Side-chain swaps in a nanobody against a Rap1a domain protein

The binder covers a surface formed by a loop and the adjoining helical residues near the C-terminus of its target, a Rap1a immunity protein domain-containing protein from Oxalicibacterium flavum. Every structure and binding outcome here comes from computation, with no experimental measurement behind it.

Target sequence: MQMLLVGSFNTFALDGNYYHNVCNAKDAREGICVGFINGFMNGVSAQAYLTKQQKFFCLPEHVTTLQLIDLFKKQLRDEPQIRHLPSEVLFGGLLKDTFPCR

Starting nanobody: QVQLQESGGGLVQPGGSLRLSCAASGSVSRLDIMGWYRQDPGKGRELVALIFYDGIPLYAGSVKGRFTISRDNAKNTVYLEMSSLKPEDTAVYYCNAVQRTGPGRFASFWGQGTQVTVSS

Folding the sequences together gives this model.
Amino acid sequence: MQMLLVGSFNTFALDGNYYHNVCNAKDAREGICVGFINGFMNGVSAQAYLTKQQKFFCLPEHVTTLQLIDLFKKQLRDEPQIRHLPSEVLFGGLLKDTFPCR
Amino acid sequence: QVQLQESGGGLVQPGGSLRLSCAASGSVSRLDIMGWYRQDPGKGRELVALIFYDGIPLYAGSVKGRFTISRDNAKNTVYLEMSSLKPEDTAVYYCNAVQRTGPGRFASFWGQGTQVTVSS
Repeated sequence: MQMLLVGSFNTFALDGNYYHNVCNAKDAREGICVGFINGFMNGVSAQAYLTKQQKFFCLPEHVTTLQLIDLFKKQLRDEPQIRHLPSEVLFGGLLKDTFPCR
Repeated sequence: QVQLQESGGGLVQPGGSLRLSCAASGSVSRLDIMGWYRQDPGKGRELVALIFYDGIPLYAGSVKGRFTISRDNAKNTVYLEMSSLKPEDTAVYYCNAVQRTGPGRFASFWGQGTQVTVSS
């Protein structure tokens, strides 16, 4: 019973407000930010492989996870008026704008 | 400058249906993302649904299968068809629009809210 109620709490999307806090935290919560970025990149890669489709962004060689985190932190800092959007929409849009495919 | 006006809220019995509308006026620039949020007193706004300019929707898990979001780009209007309404859907529903104003730059606009009350 209690486990099903906990599962119900996980039905809403985490947003830019959430990641603005955890990506700027001065403790172990920084790992949540790393996990989000890596999970997103791995998920997009898995989808492209399974659907035989090209990714919606084109990442240059040598772009690091830390560089991606810094870009995400900058977006969240500089555009507070959209922090209410789901984090995946924010980060996906950032990747598409920053690393467009030819 | 974009102004958003919600309509269609009201009182309905559990299991009932409502259709919310939100019309944007002002700026002629396209609205890249439109959506609905809801808020209980004393809490933050919770995402209900959003829809991209090309019509692709996203739903909160709690409303998936019961609510349908759509938009009419010619009218700059977003709709929320709510069915199988439950008492926990009671909230003030707010319309949001997000407009890309340049690379990495955005404007965000909110309506005033419309009350939805689901009670027996």

Numbering runs sequentially along each chain and follows no antibody scheme. At the outset, binder Tyr37, Asn96 and Trp110 surround target His84, while binder Ile33, Leu47, Leu50, Phe52 and Val98 cover target Ile82, Leu85, Pro86 and Val89. The binder's CDR3 loop also reaches target Glu79, Gln81 and Asp97. Each round swaps binder residues in the parent sequence, meaning the best design so far.

Round 1. It seems that Phe106→His, in CDR3, is favorable to predicted binding. Both residues pack against target Ile82 and make backbone hydrogen bonds to target Glu79 and Gln81. Histidine additionally rests against Glu79 and hydrogen-bonds to it, so a polar ring probably suits this acidic neighbor better than a plain hydrocarbon one. His106 enters the parent sequence.

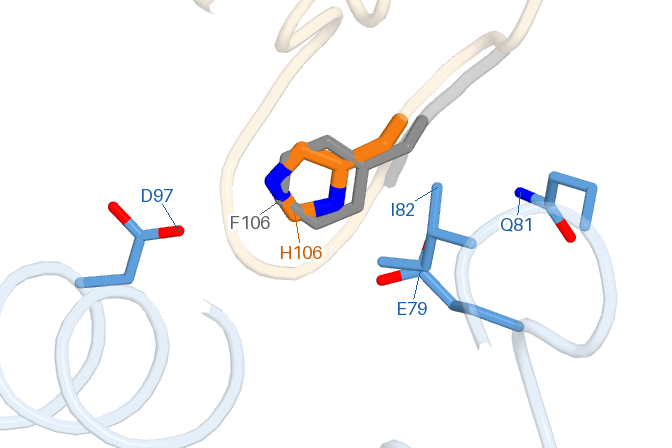
Phe106→His beside target Glu79, Gln81, Ile82 and Asp97, with the old side chain gray, the new one orange and target residues blue. Here and below, any dashes link polar atoms that lie close in one sampled model; the discussion ignores those that don't recur across predictions.

Round 2. It is Val98→Gly with Ser108→Asp, both in CDR3, whose consequences are reported here: predicted binding worsens sharply. Val98 lies against target Ile82 and Leu85, and Ser108 hydrogen-bonds to the backbone of target Gln81. The variant cannot be placed reliably. Glycine removes a hydrophobic side chain and aspartate replaces a hydrogen-bond donor with a charge, so either could be responsible. Both are discarded.

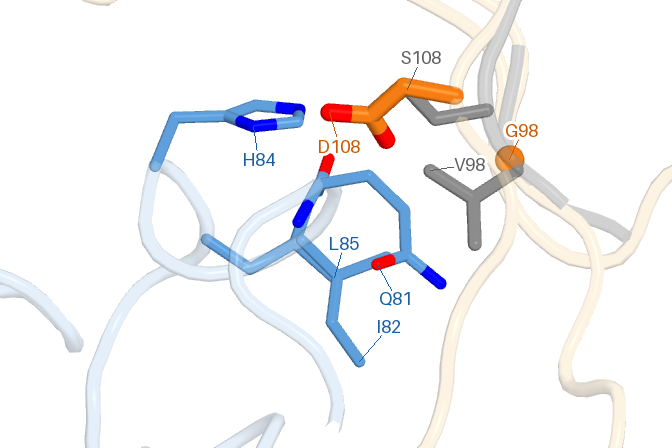
Val98→Gly and Ser108→Asp laid onto the parent's pose, near target Gln81, Ile82, His84 and Leu85.

Round 3. The reading on Phe52→Trp in CDR2 with Gly104→Asp in CDR3 is a large expected loss in affinity. Tryptophan keeps phenylalanine's contact with target Val89 and adds target Gly93, but the binder shifts. Gly104 grazes target Glu79 and Asp97, whereas aspartate only brushes target Lys74, Glu79, Leu94 and Thr98. Repulsion between acids is plausible, as is crowding by the larger ring. The parent sequence stands.

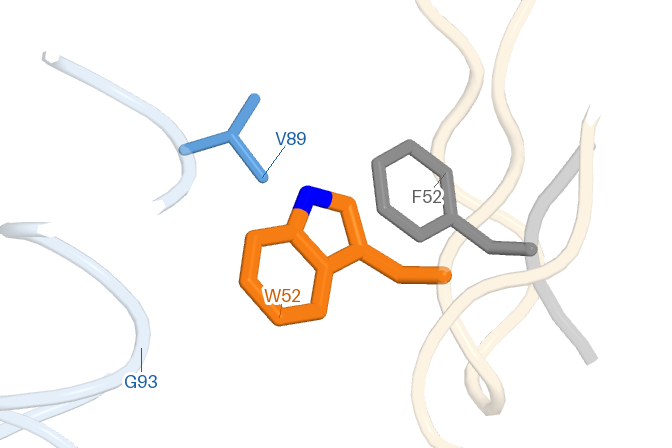
Phe52→Trp beside target Val89 and Gly93.

Round 4. The Arg100→Lys variant looks, in the model, like neither a better nor a worse binder than the parent sequence. Lysine preserves this CDR3 position's salt bridge to target Asp97, although it loses arginine's packing there. The positive charge therefore appears to matter more than the group carrying it. Arg100 stays.

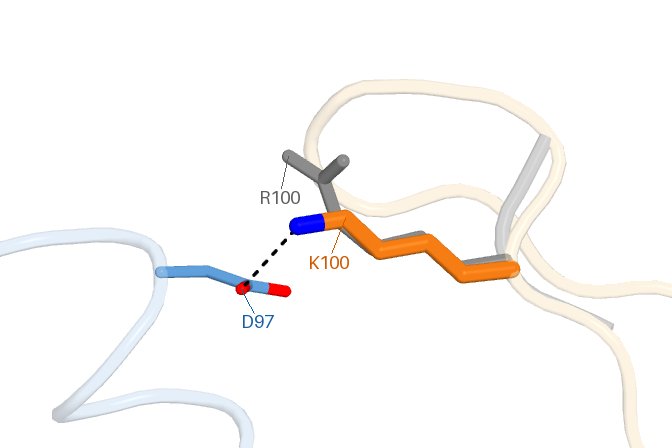
Arg100→Lys beside target Asp97.

Round 5. For Ser108→Leu, the direction of predicted binding is steeply downward. Serine packs against target Gln81 and hydrogen-bonds to its backbone, while the leucine variant finds no dependable binding position. Leucine is bulkier and has no hydroxyl, which suggests that this spot needs a small polar side chain. Serine is retained.

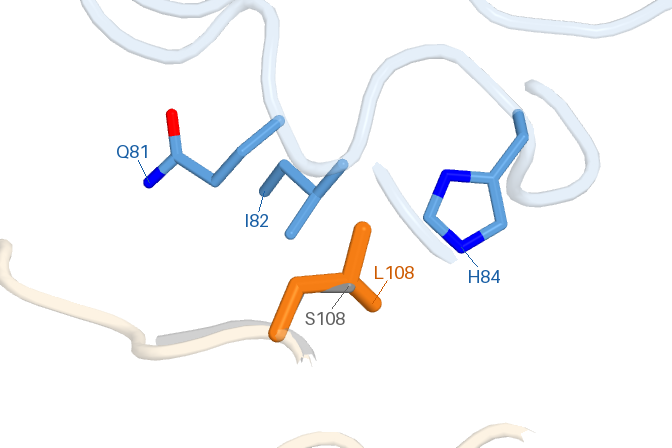
Ser108→Leu laid onto the parent's pose, near target Gln81, Ile82 and His84.

Round 6. Gly104→Leu with His106→Phe, when placed in the parent sequence, shifts predicted binding unfavorably. Leucine packs against target Leu94 and Asp97, where glycine makes only glancing contact. Elsewhere, binder Leu47 meets target Phe12 and binder Arg105 forms a salt bridge with target Glu79. Phenylalanine, however, gives up histidine's extra hydrogen bond and packing at Glu79. Given round 1, that reversal is the likelier cause, but the pair is rejected together.

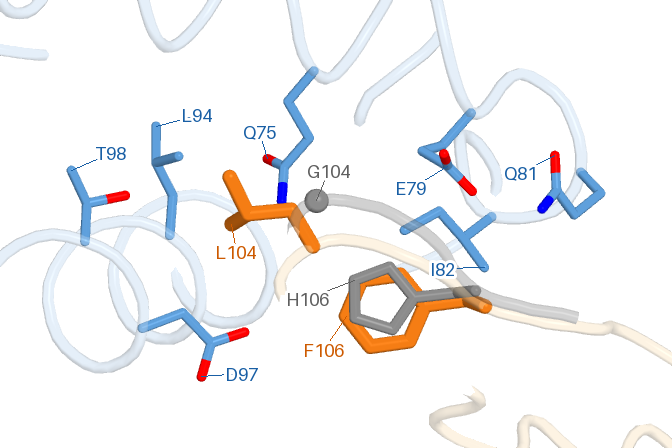
Gly104→Leu and His106→Phe among target Glu79, Gln81, Ile82, Leu94 and Asp97.

Round 7. It seems that Arg100→Leu with Gly104→Lys is strongly unfavorable to predicted binding. The salt bridge from position 100 to target Asp97 disappears and the binder adopts a different pose, with leucine just grazing target Ile32 and lysine making no lasting contact. Losing the charge pair may unmoor CDR3, although the swaps cannot be separated. Neither is kept.

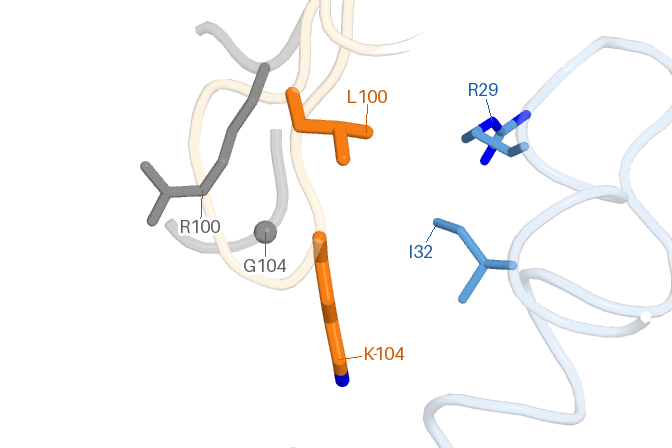
Arg100→Leu and Gly104→Lys near target Arg29 and Ile32, with the old binder laid onto the new pose.

Round 8. It is Asn96→Glu, Val98→Leu and His106→Tyr that this round combines in CDR3: predicted binding worsens. Glutamate keeps asparagine's hydrogen bond to target His84, but leucine holds only target Leu85, losing Ile82, and tyrosine loses histidine's contacts with target Glu79. The pose shifts and binder Ser108 leaves target Gln81. New contacts from binder Gly104 to target Gln75 and from binder Arg105 to Glu79 apparently do not compensate. Three larger side chains may crowd the target loop, and the parent sequence is unchanged.

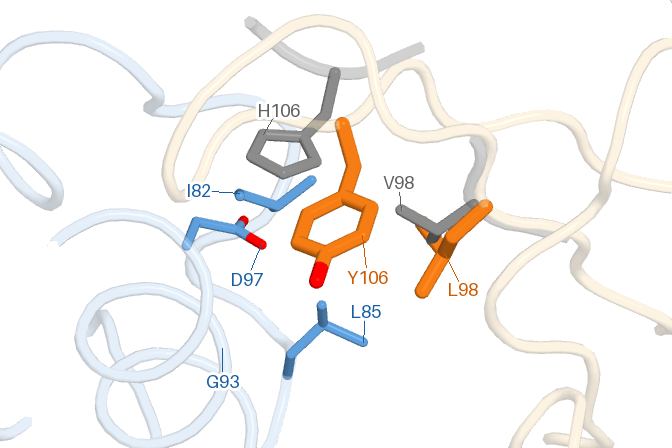
Val98→Leu and His106→Tyr near target Ile82, Leu85, Gly93 and Asp97, with the old binder laid onto the new pose.

Round 9. The reading on Phe52→His with Gly104→Leu is a probable gain in computed affinity. Histidine gives up phenylalanine's packing on target Val89 and makes no consistent contact, while leucine turns glycine's light touch on target Asp97 into packing. The added surface is a plausible source of the gain, although neither swap is isolated. Evidently the Val89 contact can be spared. Both swaps join the parent sequence.

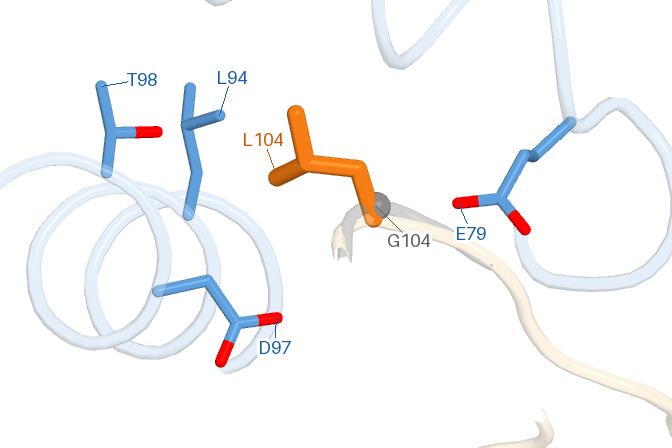
Gly104→Leu beside target Glu79, Leu94, Asp97 and Thr98.

Round 10. The variant with Asn96→His, Val98→Lys and Arg100→Lys looks like a much worse binder than the parent sequence, as modelled. No reliable pose emerges to compare with the parent's contacts at target His84, Ile82, Leu85 and Asp97. Because Lys100 is tolerated in round 4, suspicion falls on the other two, particularly a charge placed against hydrophobic Ile82 and Leu85. All three are dropped.

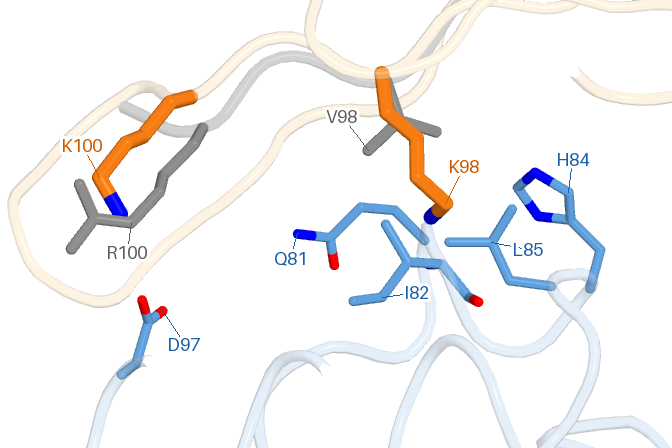
Val98→Lys and Arg100→Lys laid onto the parent's pose, near target Ile82, His84, Leu85 and Asp97.

Round 11. For His52→Asn, Gly102→Ala and Pro103→Lys together, the direction of predicted binding is upward. None of the old residues holds the target steadily, and of the new ones only lysine reaches it, brushing target Asp97 and Thr98. Binder Ile33 regains packing on target Leu85, as does binder Arg100 on Asp97. A better-seated CDR3 or extra positive charge near Asp97 might help, but the contacts do not settle the cause. All three carry forward.

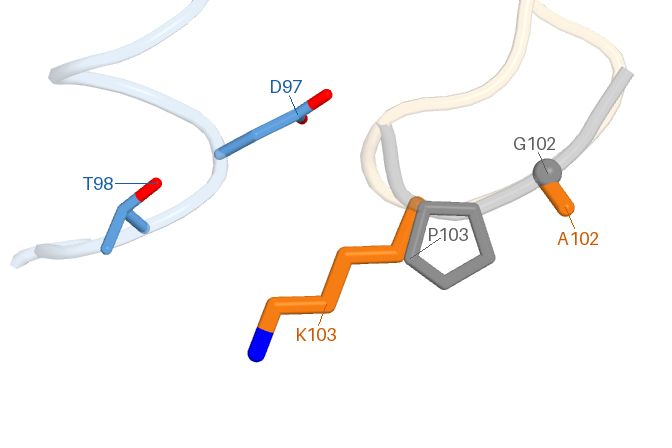
Gly102→Ala and Pro103→Lys near target Asp97 and Thr98.

Round 12. Arg100→Leu, Leu104→Met and Ser108→Thr, when placed in the parent sequence, shift predicted binding very unfavorably. In the parent, Arg100 forms its salt bridge with target Asp97, Leu104 packs on that residue and makes a backbone hydrogen bond to it, and Ser108 holds target Gln81. The variant has no trustworthy pose. Removing the positive charge is a likely contributor, as in round 7, but the blame cannot be divided. None is adopted.

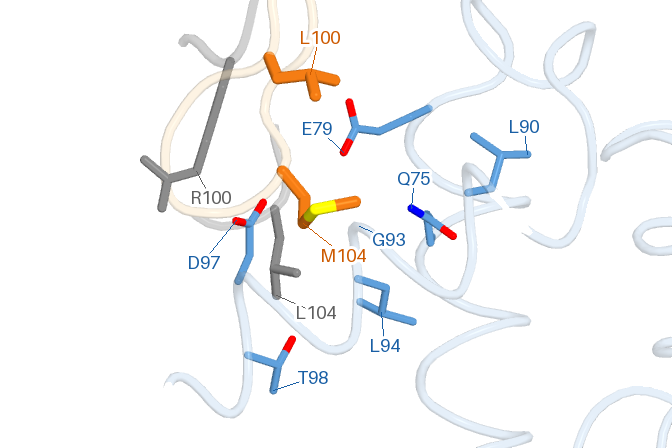
Arg100→Leu and Leu104→Met near target Glu79, Leu94, Asp97 and Thr98.

Round 13. It seems that Leu104→Ser is unfavorable to predicted binding. The backbone hydrogen bond to target Asp97 survives, but both position 104 and binder Arg100 stop packing against that residue. This single swap suggests that leucine's nonpolar bulk contributes directly and may also steady Arg100. Leu104 remains.

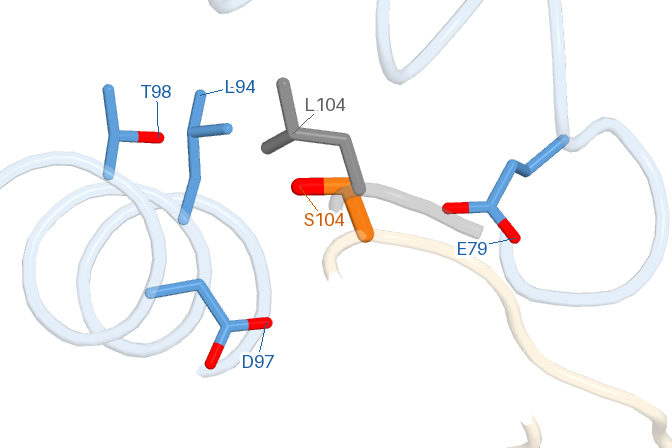
Leu104→Ser beside target Glu79, Leu94, Asp97 and Thr98.

Round 14. It is Leu104→Glu with Arg105→Ile whose consequences follow: predicted binding worsens greatly. The binder takes a different pose, in which glutamate lies against target Tyr18 instead of Asp97, and isoleucine lacks even arginine's faint contact with target Glu79. Both swaps make CDR3 more negative opposite two target acids, which may drive it away. Neither is retained.

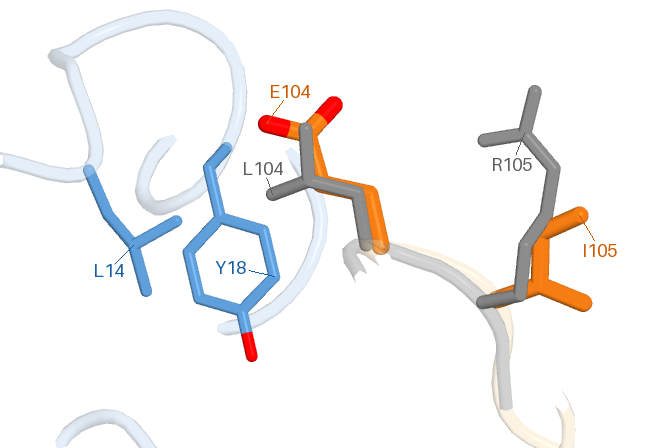
Leu104→Glu and Arg105→Ile near target Leu14 and Tyr18, with the old binder laid onto the new pose.

Round 15. The reading on His106→Arg is a probable loss in computed affinity. Arginine keeps the backbone hydrogen bonds and the packing on target Ile82, and it forms a salt bridge with target Glu79. However, binder Arg100 loses its packing on target Asp97 and binder Leu104 loses its backbone hydrogen bond there. The longer side chain may gain its charge pair at the expense of the loop's overall fit. His106 stays.

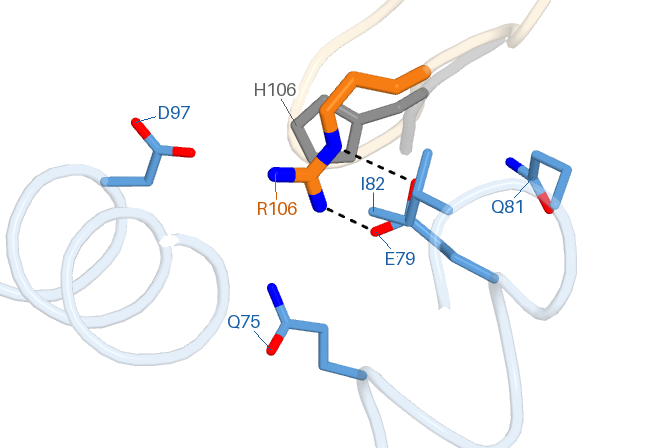
His106→Arg among target Gln75, Glu79, Gln81, Ile82 and Asp97.

Round 16. The Gln99→Arg variant looks, by prediction, about equal to the parent sequence as a binder. Neither side chain at this CDR3 position engages the target consistently, so the added charge probably has no partner. Gln99 is kept.

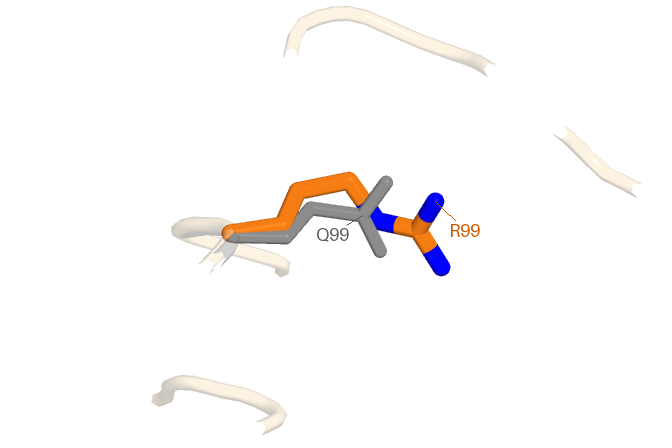
Gln99→Arg with the old binder laid onto the new pose and no target residue close enough to draw.

The best design overall comes from round 11 and differs from the start by Phe52→Asn, Gly102→Ala, Pro103→Lys, Gly104→Leu and Phe106→His. It is predicted to bind far better than the starting nanobody, with a confidently modelled interface.

Final sequence: QVQLQESGGGLVQPGGSLRLSCAASGSVSRLDIMGWYRQDPGKGRELVALINYDGIPLYAGSVKGRFTISRDNAKNTVYLEMSSLKPEDTAVYYCNAVQRTAKLRHASFWGQGTQVTVSS

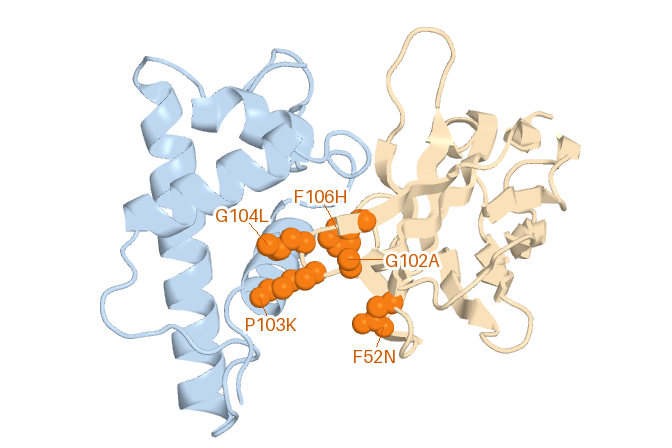
The whole final complex, with the target pale blue, the binder pale orange and side chains that differ from the start as orange spheres.

The predictions favor a binder that holds both the target loop and the nearby helical Asp97. Along the loop, binder Ile33, Leu47, Leu50 and Val98 give hydrophobic cover to target Ile82, Leu85 and Pro86, while binder Tyr37, Asn96 and Trp110 enclose target His84. Of these, only positions 96 and 98 are varied, always in combination and never with a predicted gain. Target Glu79 and Gln81 are best served by a compact polar ring, histidine, at binder position 106 and by serine at 108. Target Asp97 favors a positive charge at binder position 100, arginine or lysine, backed by leucine at 104, whereas binder position 52 need not touch the target.

The predictions disfavor bulk at binder position 108, phenylalanine or arginine at 106, and shrinking 104 to serine. On the weaker evidence of combined swaps, they also argue against glycine or lysine at 98, leucine at 100, and charged side chains at 104, especially acids facing target Glu79 and Asp97.